# Reading a nanobody interface with a HicB-like antitoxin

The starting design is a nanobody that rests all three CDR loops on the strands and loops of its target, a bacterial HicB-like antitoxin domain-containing protein. All structures and binding outcomes here are computational predictions, not measured results.

Target sequence: MFYTIKAMIYQGEESGFVAECVELPVVTQGATLDDVIRNLREALALHLEGEDLQALGFVARPPISVNFEMEPIYA

Starting design: EVQLVESGGGLVQPGGSLTLSCAASGFTFSDYRMAWYRQAPGKKRELVAYILENGSASYMKSVKGRFTISRDNAKNSVYLQMNSLRAEDTAVYYCAARLFGQRLHYWGQGTLVTVSS

This is the structural model for those sequences.
């Protein structure tokens, strides 16, 4: 039973950010952190249109749990 | 050493069909998530279809119901079946591969799809 939809945000390959879900086939990108979060919510809404989350092993209305990974400054 | 080689692009009439293939080498294909992206002239590269290691897939809104992504782990290949093609589907299509949690993608060189009457 999944209580949350899990996603991870990383810095993008060239610039910006990527958001990717662990259990669902959803990935998106954005130029800023605000953009990628908005795009993730929209992409999830699109993917889940017509889907039964409980059949996929989730609770009925799970929140999105996001882990944000960023690189510190190294010498 | 890593290679993604797309093929199957070409010129097709509206309403037609086309199958893109992407052959992968140089990594453990079955561990990677695979995607098709496209880029039309003057536009940003956009995600078209995405497929997990286990075959679960998703699609951008404008292609859902028309395009199907699939993978064959025995052949280290990912495919995009494109049906009911429209002029707005004209773009260079790129195969991409990434491990979950890894920042970097592997990218193919792209294959051109032109939908024109």
């Amino acid at each position: 039973m999944f209580y949350t939809i899990k996603a991870m945000i990383y810095q993008g390959e060239e610039s910006g950010f990527v958001a990717e879900c662990v259990e669902l086939p959803v990935v998106t990108q954005g130029a800023t952190l605000d953009d990628v979060i908005r795009n993730l919510r929209e992409a999830l809404a699109l993917h889940l249109e017509g889907e039964d989350l409980q059949a996929l092993g989730f609770v009925a209305r799970p929140p999105i749990s996001v882990n944000f990974e960023m690189e510190p400054i190294y010498a | 050493e890593v290679q993604l080689v797309e093929s199957g692009g070409g010129l097709v009439q509206p309403g037609g069909s086309l199958t893109l293939s992407c052959a992968a080498s140089g990594f453990t294909f079955s561990d990677y998530r695979m995607a098709w992206y496209r880029q039309a002239p003057g536009k940003k590269r956009e995600l078209v279809a995405y497929i997990l290691e286990n075959g679960s897939a998703s699609y951008m809104k404008s292609v859902k119901g028309r395009f199907t992504i699939s993978r064959d782990n025995a052949k280290n290949s990912v495919y995009l079946q494109m049906n009911s093609l429209r002029a707005e589907d004209t773009a260079v299509y790129y195969c991409a591969a990434r491990l979950f949690g890894q920042r970097l993608h592997y990218w193919g060189q792209g294959t051109l799809v032109t939908v024109s009457s």

Numbering runs sequentially along each chain, not by an antibody scheme. The binder's R33 (CDR1) and R98 (CDR3) form salt bridges with target E20, and its Y50 (CDR2) adds a hydrogen bond. CDR2 gathers around target P25, while in CDR3, F100 lies against target M8, E20 and V22. This is the first working design, against which variants are compared until one replaces it.

## S to R at position 58

What happens when arginine replaces this CDR2 serine?

Result: The variant ranks lower. S58 hydrogen-bonds to the backbone of target P25 and sits against P25 and H47. With arginine, the model cannot place the binder reliably, perhaps because the long, charged side chain fits poorly there.

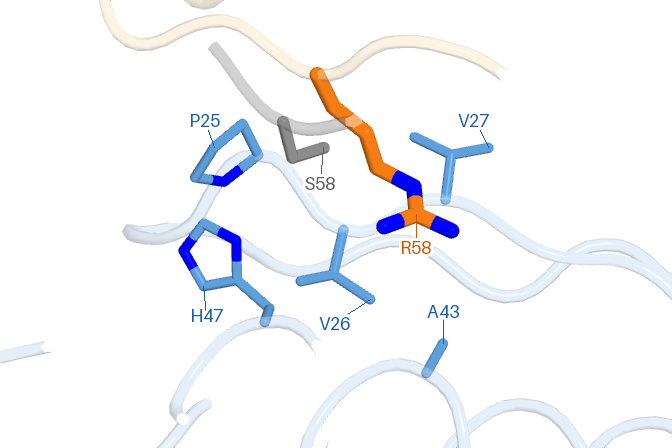
S to R at position 58, with the old side chain gray, the new one orange and target residues including P25 and H47 blue. In every panel, a dashed line is a polar contact in that particular model; the discussion ignores those that don't recur across predictions.

## R to L at position 98, H to D at position 105

How do leucine and aspartate fare together in CDR3?

Result: Computed binding goes down. R98 pairs with target E20, and the H105 backbone bonds to target E13. The variant's placement is uncertain. Losing a salt bridge or putting an acid near E13 could each be responsible.

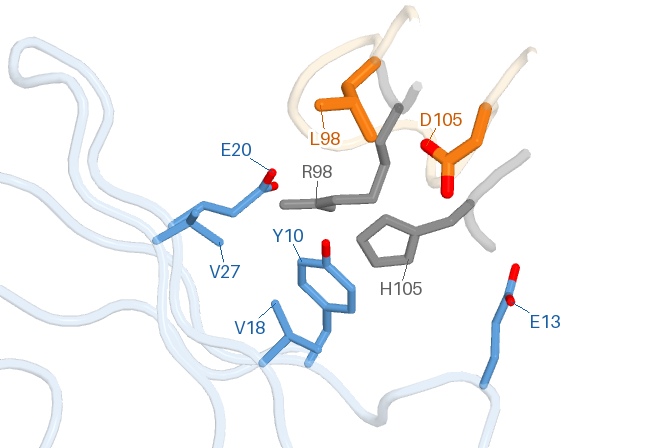
R to L at position 98 and H to D at position 105, with target Y10, E13 and E20.

## R to S at position 103

Does shortening this CDR3 side chain matter?

Result: The ranking is about the same, so R103 stays. Arginine touches target Q11 and G12, whereas serine touches Y10, G12 and E13, and binder L104 lets go of E13. This loop seems to accept either arrangement.

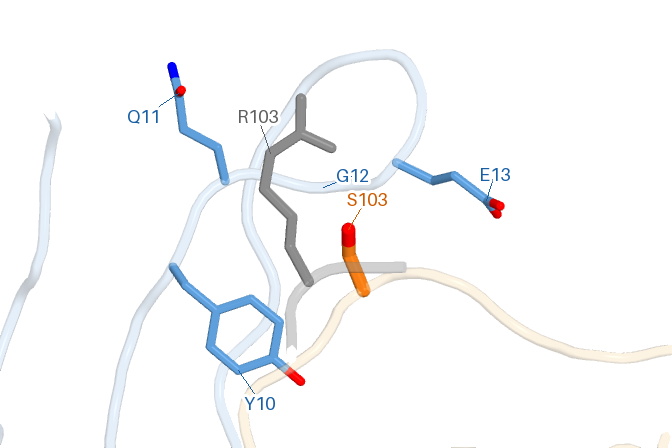
R to S at position 103, beside target Y10 through E13.

## L to G at position 104

What follows from removing this CDR3 side chain?

Result: Computed binding holds steady, and L104 is kept. Leucine lies against target E13, which glycine only grazes, and binder R103 loses target Q11. Neither contact appears to contribute much.

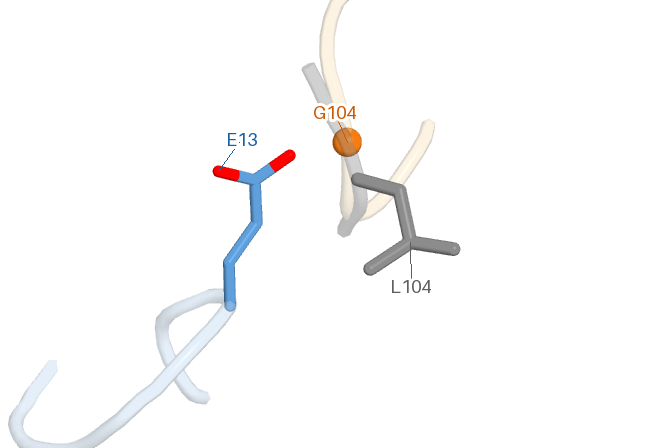
L to G at position 104, beside target E13.

## Y to L at position 50

How does leucine compare with tyrosine in CDR2?

Result: The two score about level, and Y50 stays. Leucine retains target P25 but gives up the hydrogen bond to E20 and the contact with V27, suggesting that both are dispensable.

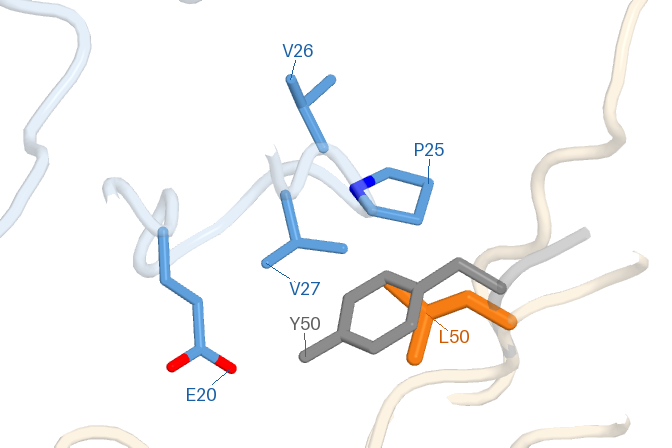
Y to L at position 50, with target E20, P25 and V27.

## S to D at position 56, L to I at position 104

What do an acid in CDR2 and isoleucine in CDR3 do?

Result: The rank hardly moves, and neither mutation is adopted. D56 touches target P25 as serine does, while I104 only brushes target E13, where leucine makes fuller contact.

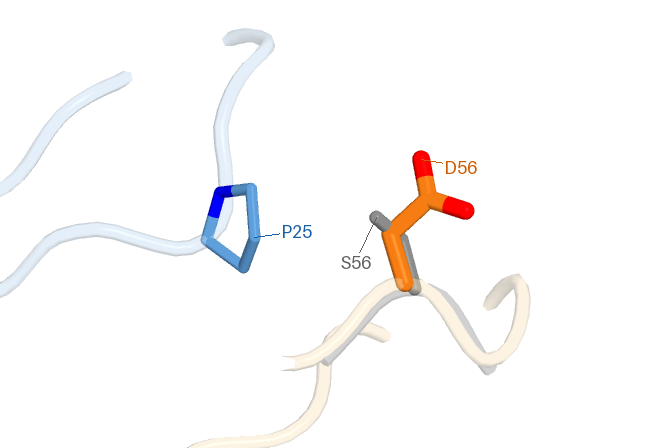
S to D at position 56, beside target P25.

## Y to H at position 50

What is the effect of a smaller, more polar ring?

Result: By the model, this variant is less likely to bind, and it has no dependable pose. Losing tyrosine's contacts with target E20 and V27 is an unlikely explanation, since leucine sheds them harmlessly. Histidine may be too polar for the surface around target P25.

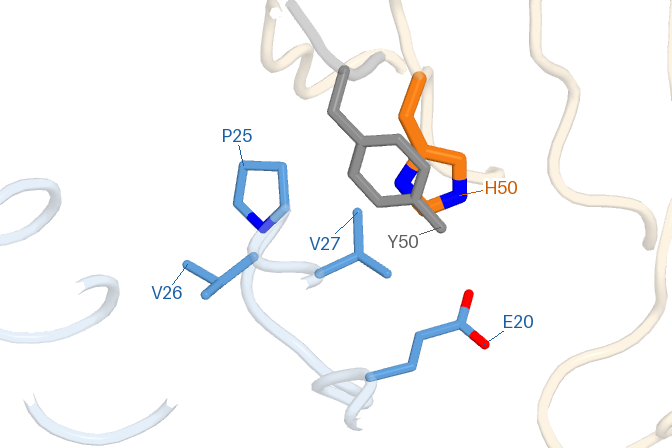
Y to H at position 50, with target E20, P25 and V27.

## L to I at position 52, R to K at position 98

What comes of conservative mutations in CDR2 and CDR3 together?

Result: The variant ranks higher and becomes the working design. I52 keeps leucine's contacts with target L24 and P25 and adds E23. K98 preserves the salt bridge to target E20 and gains a hydrogen bond to Y10, while the binder's G101 backbone now bonds to E20. A closer fit is plausible, but neither mutation can be credited alone.

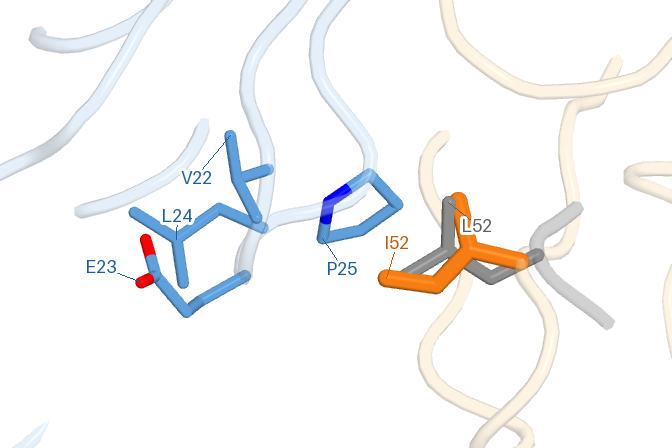
L to I at position 52, along target V22 through P25.

## G to K at position 101

What happens when this CDR3 glycine acquires a basic side chain?

Result: Computed binding is essentially unchanged, so G101 remains. Lysine keeps the backbone bond to target E20, touches M8 and Y10, and forms a salt bridge with E69. Binder F100 loses target M8, however, which may offset those gains.

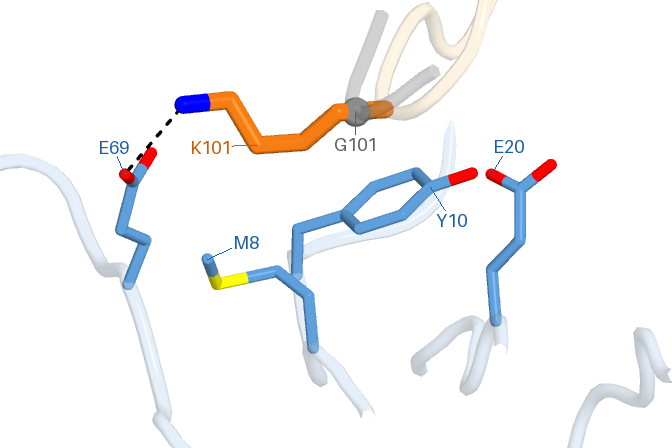
G to K at position 101, with target M8, Y10, E20 and E69.

## K to I at position 98

How does a hydrophobic residue compare with this lysine?

Result: It scores below the working design. Isoleucine cannot make lysine's bonds to target Y10 and E20, and scarcely reaches E20. Binder R33 also loses its salt bridge, and F100 and R103 lose target M8 and G12 respectively, although Y50 gains target V26. A positive charge here seems to organize the site.

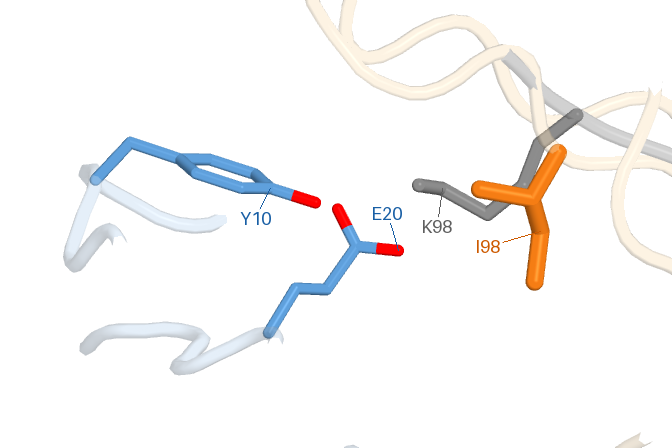
K to I at position 98, with target Y10 and E20.

## S to I at position 58, F to E at position 100

What if CDR2 gains a hydrophobic residue and CDR3 an acidic one?

Result: Computed binding drops sharply, leaving no trustworthy pose. Glutamate would replace the ring lying on target M8, E20 and V22 with a charge likely to repel E20. Isoleucine might also crowd target P25, where serine fits.

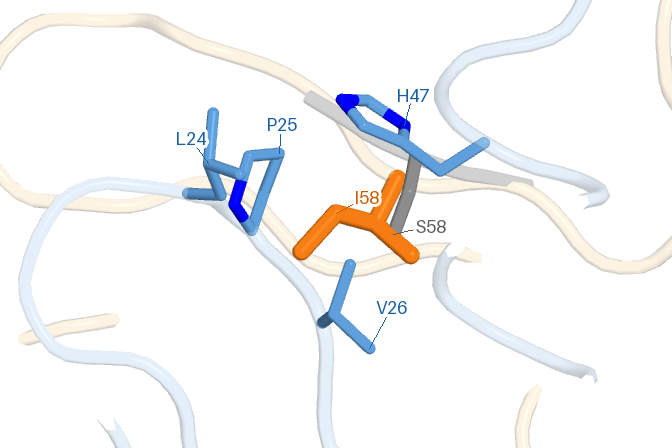
S to I at position 58, laid onto the working design's pose near target P25 and H47.

## S to D at position 58, F to E at position 100

How does the design respond to acids at both positions?

Result: It ranks lower, again without a settled pose. The contacts of S58 with target P25 and of F100 around target E20 are both at risk. The shared glutamate is a suspect in this variant and the previous one, but it is not isolated.

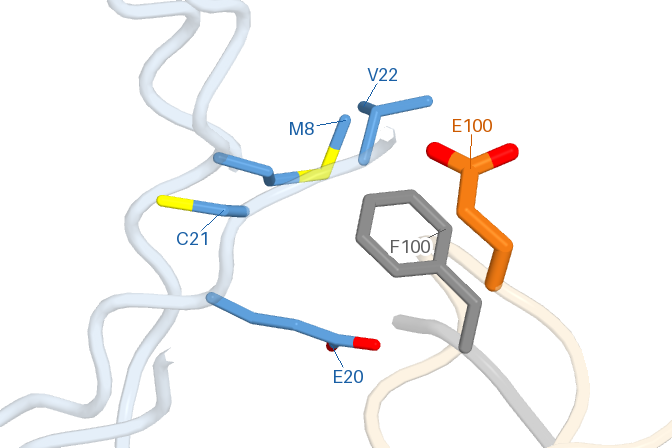
F to E at position 100, with target M8, E20 and V22.

## S to T at position 58

Does one extra methyl group make a difference?

Result: The variant is about as likely to bind, by the model, and S58 stays. Threonine still touches target P25 but loses the hydrogen bond to its backbone, and binder R103 loses target G12. Modest size may matter more at position 58 than that bond.

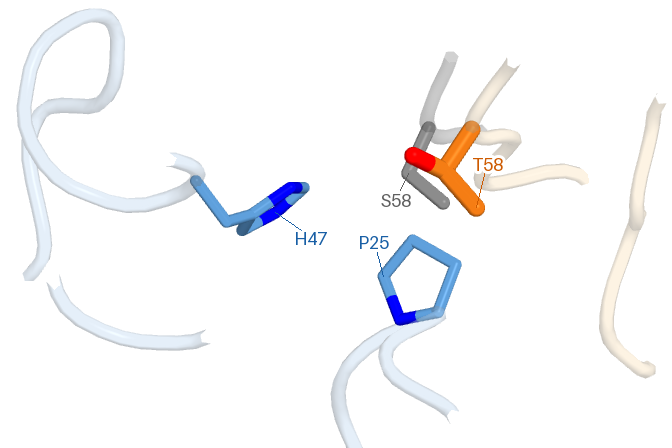
S to T at position 58, with target P25 and H47.

## I to Y at position 52

What does a large aromatic residue do at this CDR2 site?

Result: Computed binding falls. Tyrosine gives up isoleucine's contact with target E23, reaches V27 and hydrogen-bonds to the backbone of C21, L24 and V26. The binder shifts, bringing its framework L47 to target V27 and Q29. Meanwhile Y50 and S58 leave target P25, and G101 loses its bond to target E20. The new contacts apparently fail to repay those displaced.

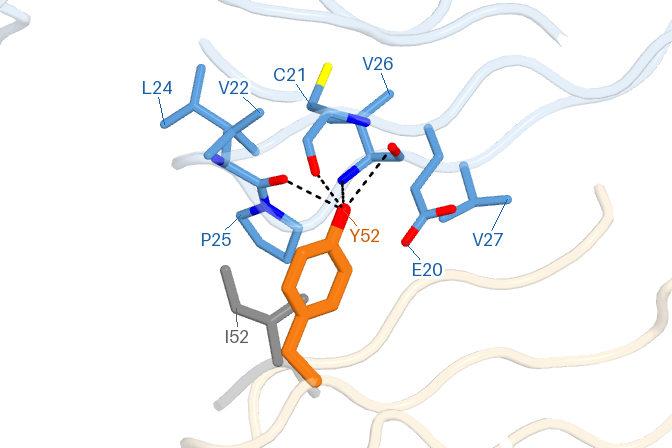
I to Y at position 52, with target C21, L24, P25, V26 and V27.

## F to N at position 100, L to Y at position 104

What if CDR3 loses a ring in one place and gains one in another?

Result: The variant scores far below the working design and cannot be placed with confidence. F100 covers target M8, E20 and V22, whereas L104 only skims E13 and tolerates other mutations. Asparagine is therefore the likelier cause, though tyrosine's bulk could contribute.

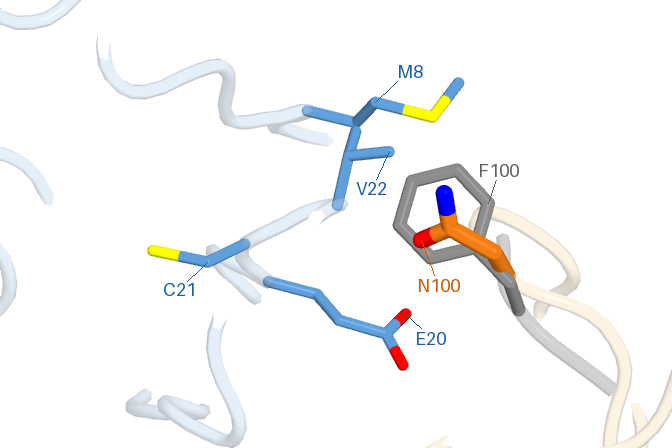
F to N at position 100, with target M8, E20 and V22.

## K to V at position 98, F to V at position 100

How does a pair of valines fare in CDR3?

Result: By the model, binding becomes far less likely, and no clear pose emerges. Valine cannot reproduce the bonds from K98 to target Y10 and E20, and probably covers less of target M8 and V22 than F100 does. Each mutation's share is unknown.

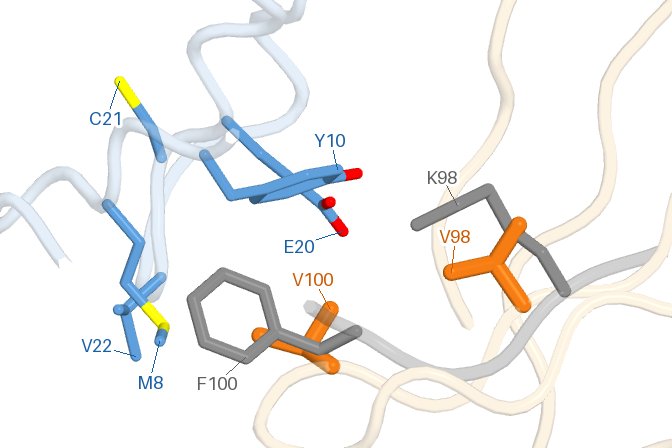
K to V at position 98 and F to V at position 100, with target M8, Y10, E20 and V22.

## R to K at position 33

What happens when one positive residue replaces another in CDR1?

Result: The variant ranks lower, and its pose is uncertain. R33 pairs with target E20 while hydrogen-bonding to the backbone of C21 and V22. Lysine keeps the charge, but its single amine probably cannot span these partners as arginine's broad guanidinium group does.

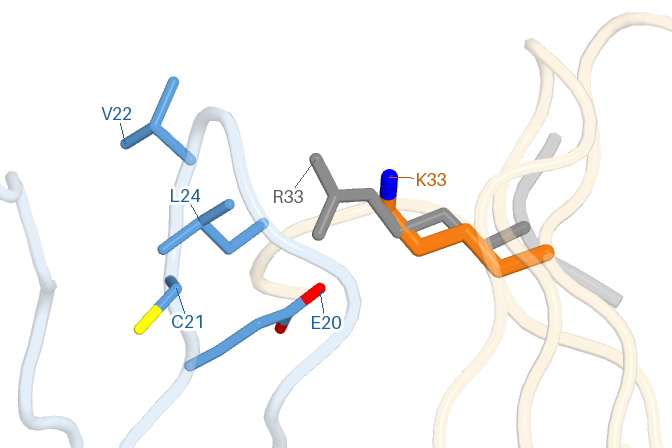
R to K at position 33, with target E20, C21 and V22.

## S to R at position 56

How does a long, basic side chain fare at this CDR2 position?

Result: Computed binding goes up, and R56 joins the working design. Serine touches only target P25. Arginine keeps that contact, lies against target L56 and hydrogen-bonds to the backbone of target E23 and L56. Its reach seems to extend the interface without disturbing the rest.

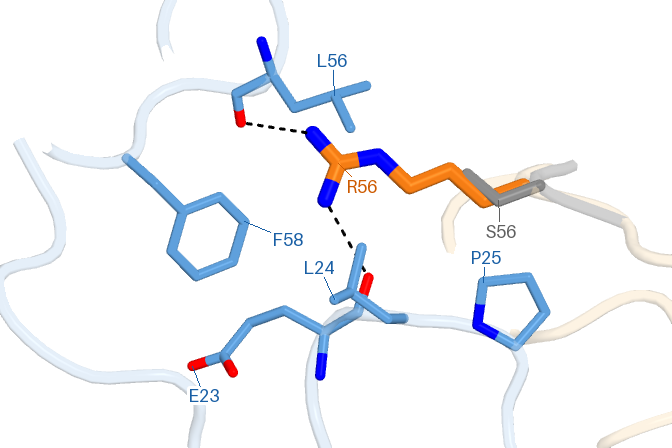
S to R at position 56, with target E23, P25 and L56.

## Y to L at position 50, alongside I52, R56 and K98

What does leucine do in this background?

Result: The variant scores above the working design and replaces it. As before, leucine keeps target P25 and gives up E20 and V27. The contacts do not explain why a previously neutral mutation now helps, though the intervening mutations may alter its fit.

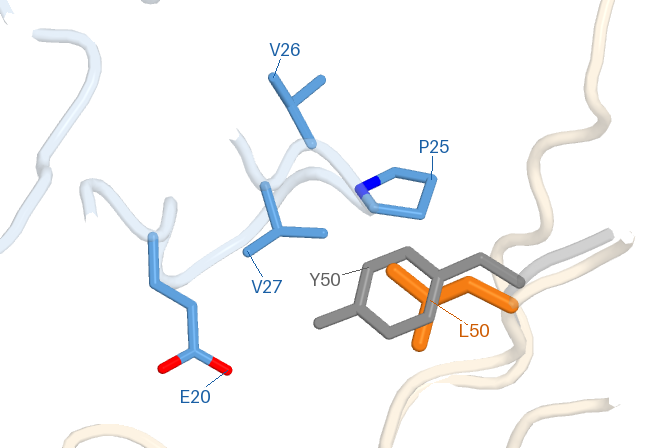
Y to L at position 50, with target E20, P25, V26 and V27.

## What this target wants from a binder

The best design carries L50, I52, R56 and K98, ranks far higher than the start, and has a confidently predicted interface.

Final design: EVQLVESGGGLVQPGGSLTLSCAASGFTFSDYRMAWYRQAPGKKRELVALIIENGRASYMKSVKGRFTISRDNAKNSVYLQMNSLRAEDTAVYYCAAKLFGQRLHYWGQGTLVTVSS

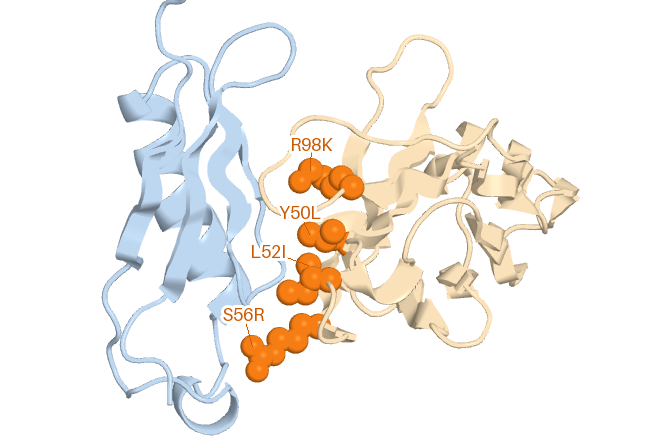
The final complex, with the target pale blue, the binder pale orange and side chains that differ from the start as orange spheres.

Around target E20, the predictions favor two positive binder residues: arginine at position 33, which also grips the target backbone, and a basic residue at position 98, lysine in the best design. They also favor keeping F100 against target M8 and V22, although that evidence comes only from paired mutations.

Around target P25, they favor aliphatic residues at binder positions 50 and 52, a far-reaching arginine at 56, and a small serine or threonine at 58. Binder positions 101, 103 and 104 appear more forgiving.

The predictions disfavor lysine at 33, histidine at 50, tyrosine at 52, arginine at 58 and hydrophobic residues at 98. Extra contacts seem most useful when they leave the hold on target E20 and P25 intact.